Mutations in a nanobody designed against a pentatricopeptide repeat protein

The target was pentatricopeptide repeat-containing protein At5g27270-like isoform X1, from Actinidia eriantha.

Target sequence, possibly a single domain of the protein: MLQAGKLRDAANIYECMLSSGVLPSFQTYSIVISVYGQGRNLNKAVEIFNMARSTGVSLDEKAYSNLICCYGKDGKGHEASHMFGKMQEEGMKPGKVSYNIMLNVYATAGLYGEATELFLSHGER

Starting nanobody, numbered sequentially along the chain: EVQLVESGGGLVQAGGSLRLSCVASGIIISRSSMAWYRQPPGNERDWVATIFRERIDYADSVKGRFTVSRDNAKNTLYLQMNSLEPEDTATYYCWDKIRFIWGQGTLVTVSS

Co-folded model of the target and the binder:
Amino acid sequence: MLQAGKLRDAANIYECMLSSGVLPSFQTYSIVISVYGQGRNLNKAVEIFNMARSTGVSLDEKAYSNLICCYGKDGKGHEASHMFGKMQEEGMKPGKVSYNIMLNVYATAGLYGEATELFLSHGER
Amino acid sequence: EVQLVESGGGLVQAGGSLRLSCVASGIIISRSSMAWYRQPPGNERDWVATIFRERIDYADSVKGRFTVSRDNAKNTLYLQMNSLEPEDTATYYCWDKIRFIWGQGTLVTVSS
Repeated sequence: MLQAGKLRDAANIYECMLSSGVLPSFQTYSIVISVYGQGRNLNKAVEIFNMARSTGVSLDEKAYSNLICCYGKDGKGHEASHMFGKMQEEGMKPGKVSYNIMLNVYATAGLYGEATELFLSHGER
Repeated sequence: EVQLVESGGGLVQAGGSLRLSCVASGIIISRSSMAWYRQPPGNERDWVATIFRERIDYADSVKGRFTVSRDNAKNTLYLQMNSLEPEDTATYYCWDKIRFIWGQGTLVTVSS
């Protein structure tokens, strides 16, 4: 609960940095994307994600995972799948948490065949 | 060593047709959920269609104009594109939704 107020403050600081001409670090981008993703503000999270990528910044697995989860809750399972692939293209090795998020996204979207095949491919680890 | 190789892109007049192919190696297409995505110039990749077993799903923007099929003997996925519009101009990608693997893409340009 108190953490939500600090996360909102991080987003306000980010906006202040941009208005002052200060370029955000990869850590700042990752934190802010996570804040908006956890707050279910998909449009803003995606906007910031695209801005970070256009500047060549590499984001961490937590930022991707929060965005994937947000896409899934917004009914955008195909976009979530694409984002998971982007995480791998960046050279990340998704952990069990990220695979479990993707399993839930497929299952929630009614893509039960995909969820089953994903589980069989990675859940046997 | 999974590879997806797209082909069949090119320049076409509005109203025309193209058929794209995606030849796969290292996977069996009939056992996976396969998709087509497209990336318009300067934009992110957008989902076009998915095929998994008997289920075929299309994005609203392409329904009635695009048809996905596969030839299991050739391990090849197809995208038949009819009634092409300039808005269909994009690089088209084949995607394995289970292994999260992209092909290299094939460019389709639709001129007005």

All structures and binding outcomes described here were computed predictions, and none was measured.

The F52I mutant showed reduced predicted binding compared with the starting design, which remained the reference. In the binder's CDR2, Phe52 had rested against Gly113, Glu114 and Glu117 on a target helix. The isoleucine mutant could not be placed reliably on the target, so which of these contacts suffered was unknown.

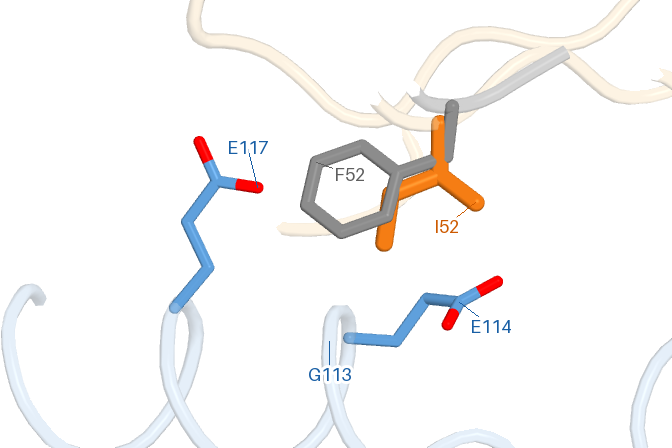
F52I, with the old side chain in gray, the new one in orange, and target Gly113, Glu114 and Glu117 in blue. Here and below, any dashes link polar atoms that lie close in one sampled model; the text counts only contacts that most of the models share.

For predicted binding, I98K was harmful. Ile98, in CDR3, had packed against target Glu114 and Glu117. Lysine might seem a natural partner for glutamates, but no dependable complex emerged. Glutamate also has a hydrocarbon stem, which a compact nonpolar side chain may have covered better.

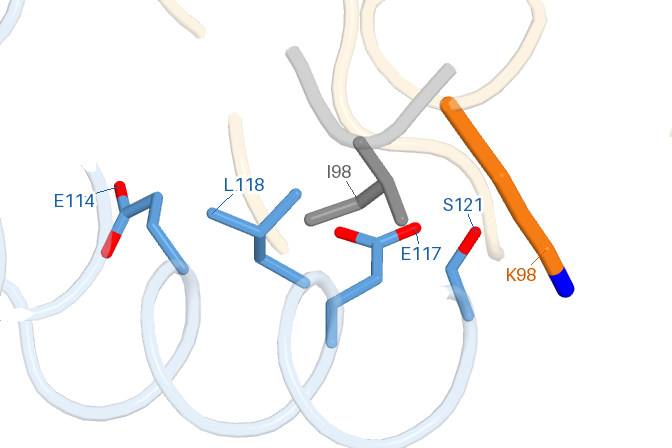
I98K beside target Glu114, Glu117, Leu118 and Ser121.

The next mutation modelled was I98P, and it appeared to impair binding. Isoleucine's packing on the target glutamates gave way to an uncertain arrangement. Proline is nonpolar too, but it reaches less far and restricts the backbone, either of which could have spoiled the fit.

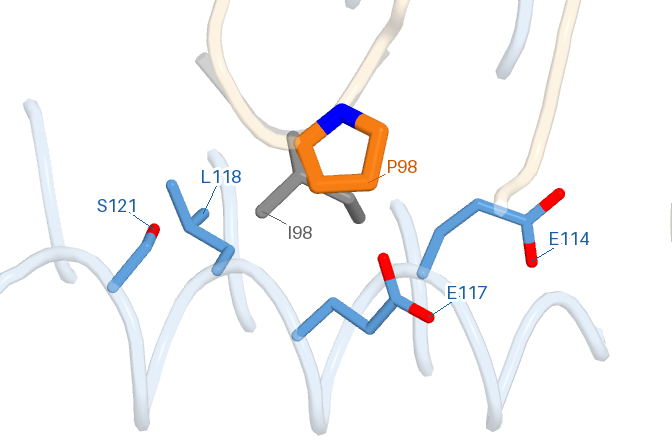
I98P with target Glu114, Glu117, Leu118 and Ser121.

What F52L produced was weaker predicted binding. Leucine kept the hydrophobic character of the ring that had covered target Gly113, Glu114 and Glu117, yet the mutant had no trustworthy binding geometry. Hydrophobicity alone seemed insufficient here.

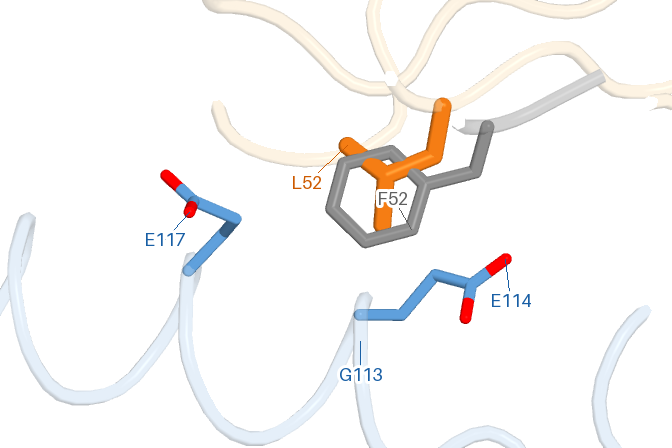
F52L beside target Gly113, Glu114 and Glu117.

The predicted affinity of the R55Y mutant, set against the reference, came out behind. Arg55, in CDR2, had formed a salt bridge with target Glu114. Neutral tyrosine cannot supply that charge pairing, a plausible cause of the decline, although its own contacts could not be established.

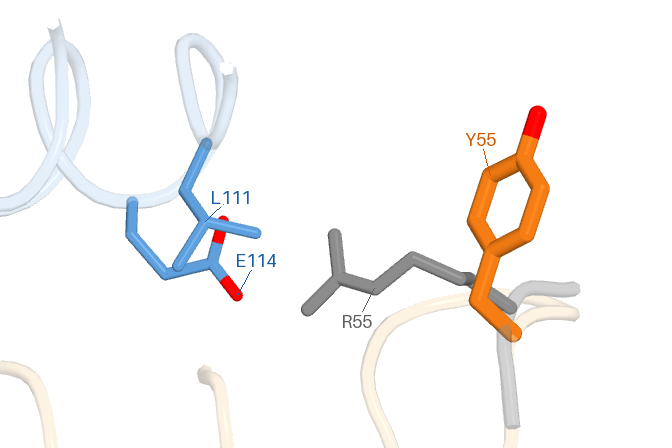
R55Y near target Leu111 and Glu114.

Mutant T50L was predicted to be affinity-lowering. Thr50 of CDR2 had only grazed target His78 and Glu114, and the leucine mutant gave no reliable complex. Such faint contacts explained little, though a larger, nonpolar side chain may have been awkward between these polar neighbours.

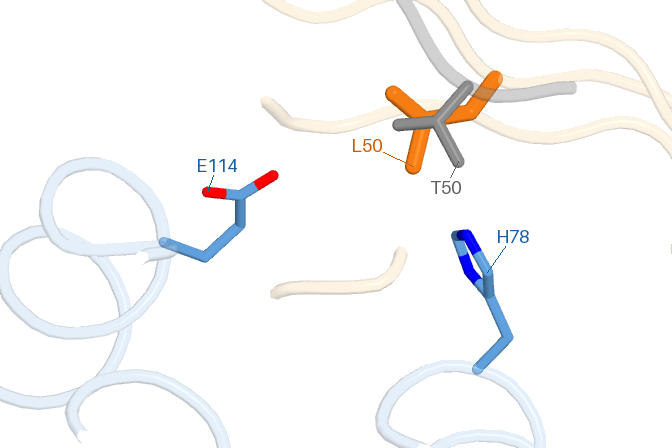
T50L with target His78 and Glu114.

The I98Y mutant showed reduced binding in the prediction. A large aromatic side chain replaced the isoleucine lying against target Glu114 and Glu117, and the binder's placement became doubtful. Together with lysine and proline, this suggested a site particular about size and shape.

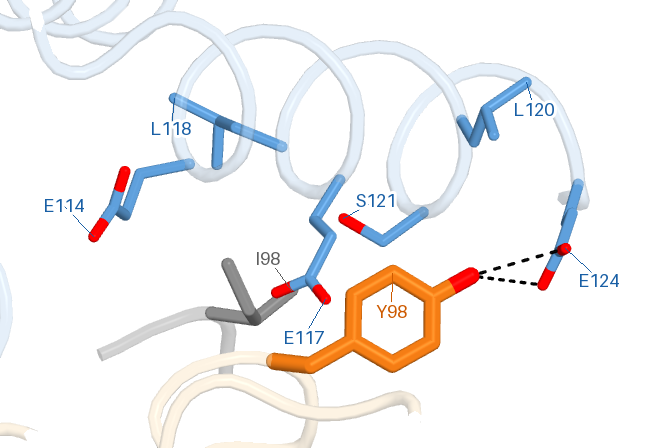
I98Y among target residues including Glu114, Glu117, Leu118 and Ser121.

F100H was computed to be harmful to binding. Phe100, in CDR3, had nestled among target Phe84, Tyr99, Met102, Tyr106 and Leu118. Histidine retained a ring, but a smaller and more polar one that probably suited this hydrophobic pocket poorly. Its position could not be modelled with confidence.

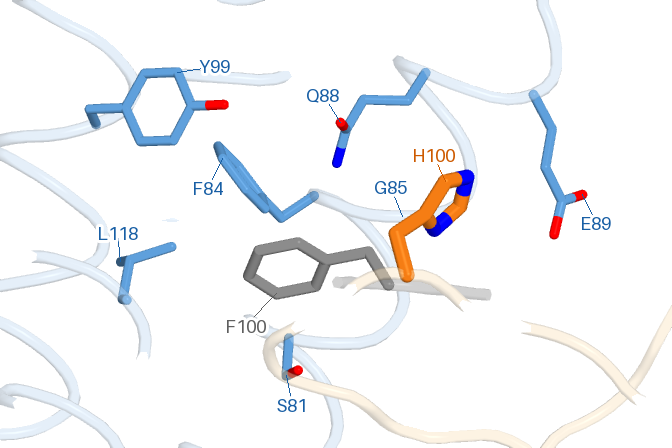
F100H with target residues including Phe84, Tyr99 and Leu118.

When R99S was modelled, it appeared to impair binding. Arg99 of CDR3 had merely brushed target Gln88, and the serine mutant had no well-defined placement. The contacts did not account for the loss.

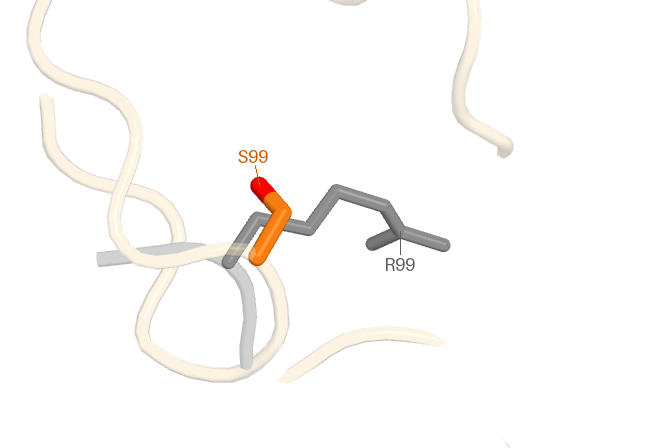
R99S, with no target residue near enough to be drawn.

R55W resulted in weaker predicted binding. Like tyrosine, tryptophan removed the positive charge that had paired with target Glu114, and no convincing complex was obtained. Aromatic surface seemed a poor exchange for the salt bridge.

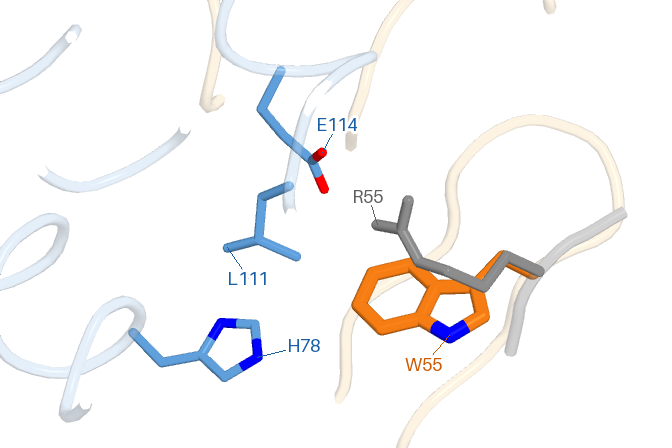
R55W near target His78, Leu111 and Glu114.

The predicted affinity of the K97Q mutant came out far ahead, and it replaced the starting design as the reference. Lys97, in CDR3, had made a hydrogen bond to target His78 and a backbone hydrogen bond to target Tyr106, and glutamine kept both. The differences lay nearby. Binder Thr50 now packed against target His78 and hydrogen bonded to it, binder Asp57 also bonded to that histidine, and binder Phe100 lost its packing on target Tyr106. A neutral amide may have been easier to bury than a charged amine, letting the binder close around the histidine.

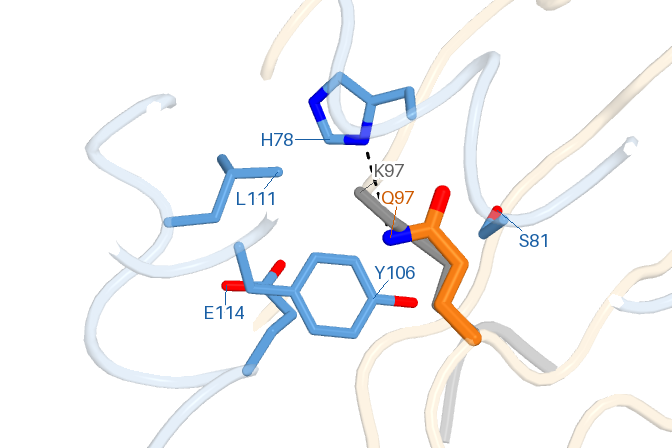
K97Q among target His78, Ser81, Tyr106, Leu111 and Glu114.

F52L, now added to the K97Q reference, was predicted to be affinity-lowering. Leucine still lay against target Gly113 and Glu114 but no longer reached Glu117 as phenylalanine had. That lost contact described the change without necessarily being the cause of the decline.

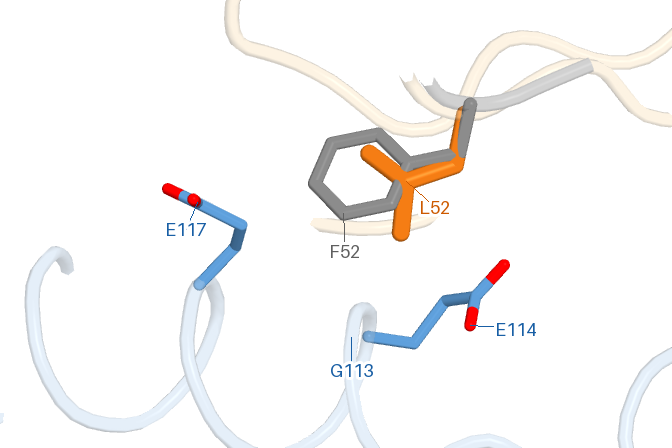
F52L with target Gly113, Glu114 and Glu117.

The W95Y mutant showed improved predicted binding and became the reference, carrying K97Q with it. Trp95, in CDR3, had hydrogen bonded to target Ser81 and packed against Ser81 and Gly85. Tyrosine preserved those interactions and added hydrogen bonds to the backbone of both residues. Small residues leave a helix backbone accessible, which probably suited the slimmer ring and its hydroxyl. Binder Arg99 and Phe100 also gained backbone hydrogen bonds to target Gln88, and Phe100 recovered its packing on target Tyr106. The improvement came despite lost hydrogen bonds from binder Asp57 to target His78 and from binder Trp102 to target Glu89.

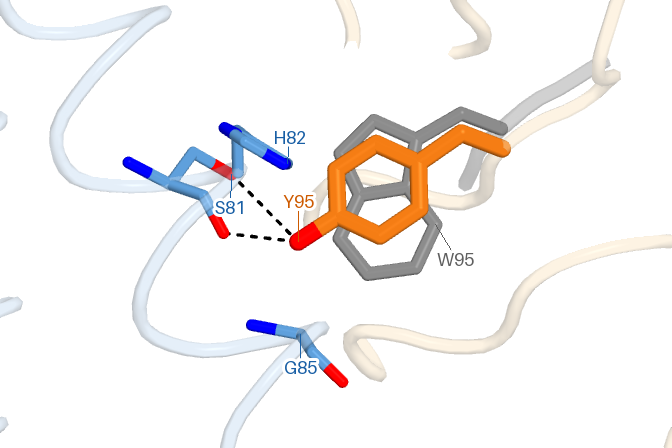
W95Y beside target Ser81, His82 and Gly85.

For predicted binding, I98R was very harmful. Ile98 had still packed against target Glu114 and Glu117 in the new reference, whereas the arginine mutant could not be positioned reliably. As with lysine, a complementary charge apparently could not make up for isoleucine's fit.

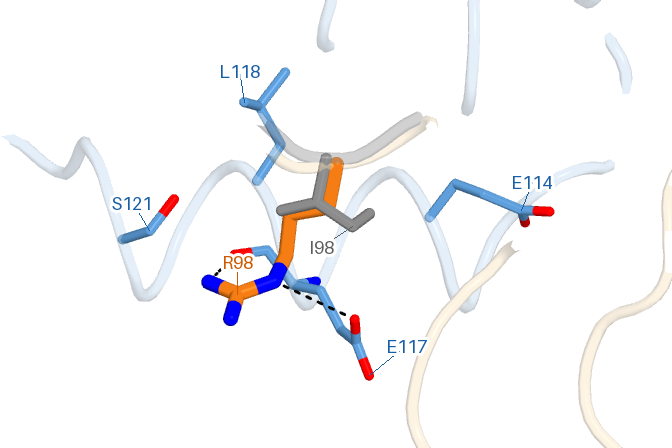
I98R beside target Glu114, Glu117, Leu118 and Ser121.

R55W was modelled on this reference too, and it appeared to impair binding severely. The salt bridge to target Glu114 vanished, and tryptophan found no lasting contact in its place. New packing between binder Glu44 and target Asn50 did not compensate. This supported the inference that position 55 contributed through its charge.

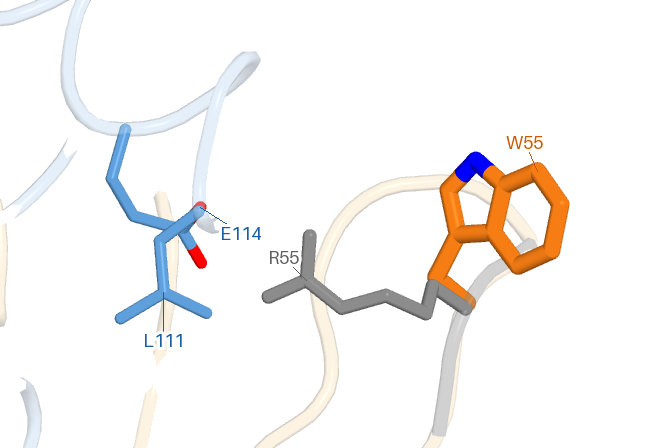
R55W with target Leu111 and Glu114.

What F100M produced was much weaker predicted binding. Methionine kept the packing on target Phe84, Met102, Tyr106 and Leu118, along with the backbone hydrogen bond to target Gln88, but lost touch with target Tyr99. So large a penalty suggested that a flexible chain could touch most of the pocket without filling it as a rigid phenyl ring did.

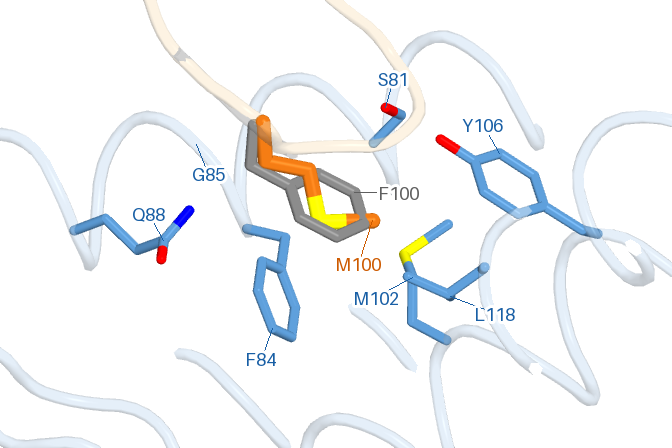
F100M among target residues including Phe84, Gln88, Met102, Tyr106 and Leu118.

The predicted affinity of the F52V mutant came out about even with the reference, and the mutation was not kept. Valine touched only target Gly113, giving up Glu114 and Glu117. Binder Ile98 traded packing on target Glu114 for target Leu118, while hydrogen bonds from binder Ser33 to target Glu114 and from binder Gln97 to target His78 disappeared. The contacts did not explain why valine was tolerated when leucine and isoleucine, on earlier references, were not.

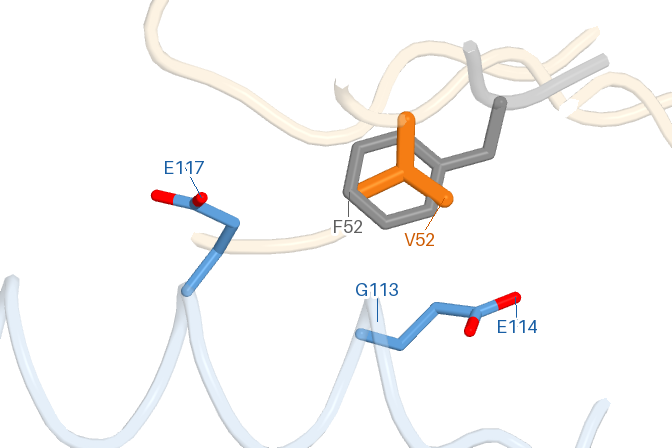
F52V beside target Gly113, Glu114 and Glu117.

Mutant F100L was predicted to be strongly affinity-lowering. Phenylalanine had occupied the target's hydrophobic pocket and bonded through its backbone to target Gln88, but leucine yielded no credible complex. Alongside histidine and methionine, this implied a need for a side chain both aromatic and nonpolar.

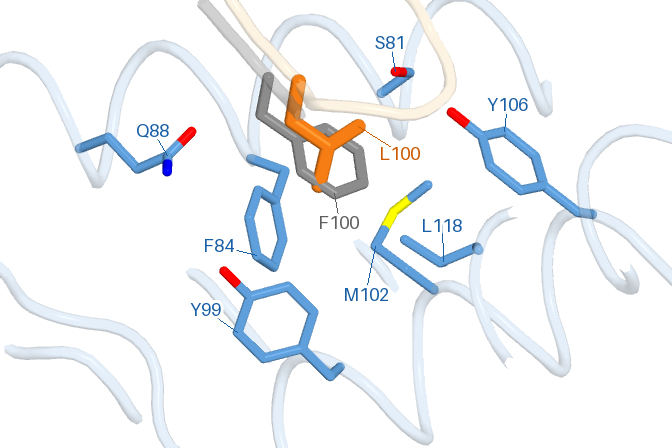
F100L among target residues including Phe84, Tyr99, Met102, Tyr106 and Leu118.

The Q97E mutant showed reduced predicted binding, so glutamine stayed. Glutamate kept the hydrogen bond to target His78 and the backbone bond to target Tyr106, but brought a negative charge close to target Glu114. Binder Trp47 gained a hydrogen bond to target His78, and binder Phe52 lost its packing on target Glu117. Since glutamate and glutamine are nearly the same shape, repulsion was the likely cost.

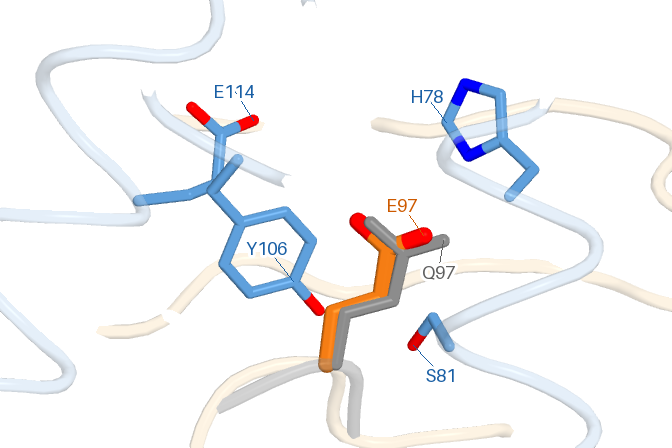
Q97E among target His78, Ser81, Tyr106 and Glu114.

The best design overall carried K97Q and W95Y. It was predicted to bind far better than the starting nanobody, with moderate confidence in the modelled interface.

Final sequence: EVQLVESGGGLVQAGGSLRLSCVASGIIISRSSMAWYRQPPGNERDWVATIFRERIDYADSVKGRFTVSRDNAKNTLYLQMNSLEPEDTATYYCYDQIRFIWGQGTLVTVSS

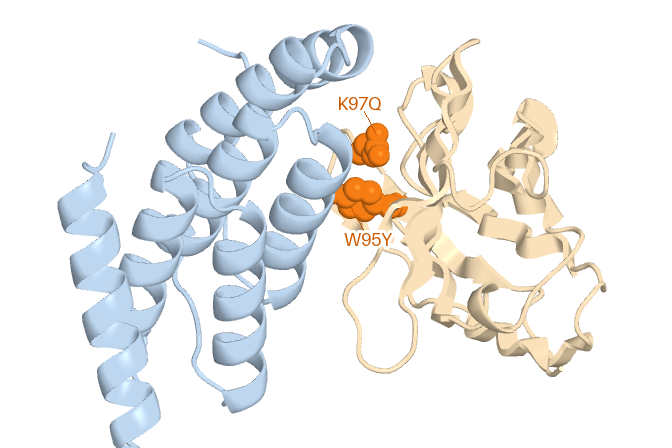
The final complex, with the target in pale blue, the binder in pale orange, and the side chains changed by W95Y and K97Q as orange spheres.

Against this target, the predictions favored a CDR3 with phenylalanine at position 100 for the hydrophobic pocket, isoleucine at 98 against the glutamates, neutral glutamine at 97 beside target His78, and tyrosine at 95 to reach the backbone of target Ser81 and Gly85. In CDR2 they favored Arg55 opposite target Glu114 and the small, polar Thr50. Position 52 accepted phenylalanine or valine, with no simple rule of size.

Other contacts in the final model were never tested by mutation. Binder Arg53, Glu44 and Arg45 formed salt bridges with target Glu117, Lys86 and Glu89, respectively, and binder Ser33 bonded to target Glu114. The binder's framework aromatics Tyr37, Trp47 and Trp102 lay along the target helix bearing His78 and His82.

The predictions argued against either charge at binder position 97, aromatic replacements at 55, basic residues, proline or tyrosine at 98, and histidine or aliphatic substitutes at 100. They also disfavored leucine at 50, leucine or isoleucine at 52, and serine at 99. A positive side chain near the target's acidic patch was favored where it formed a salt bridge, while uncharged ones were preferred where the role was packing or hydrogen bonding.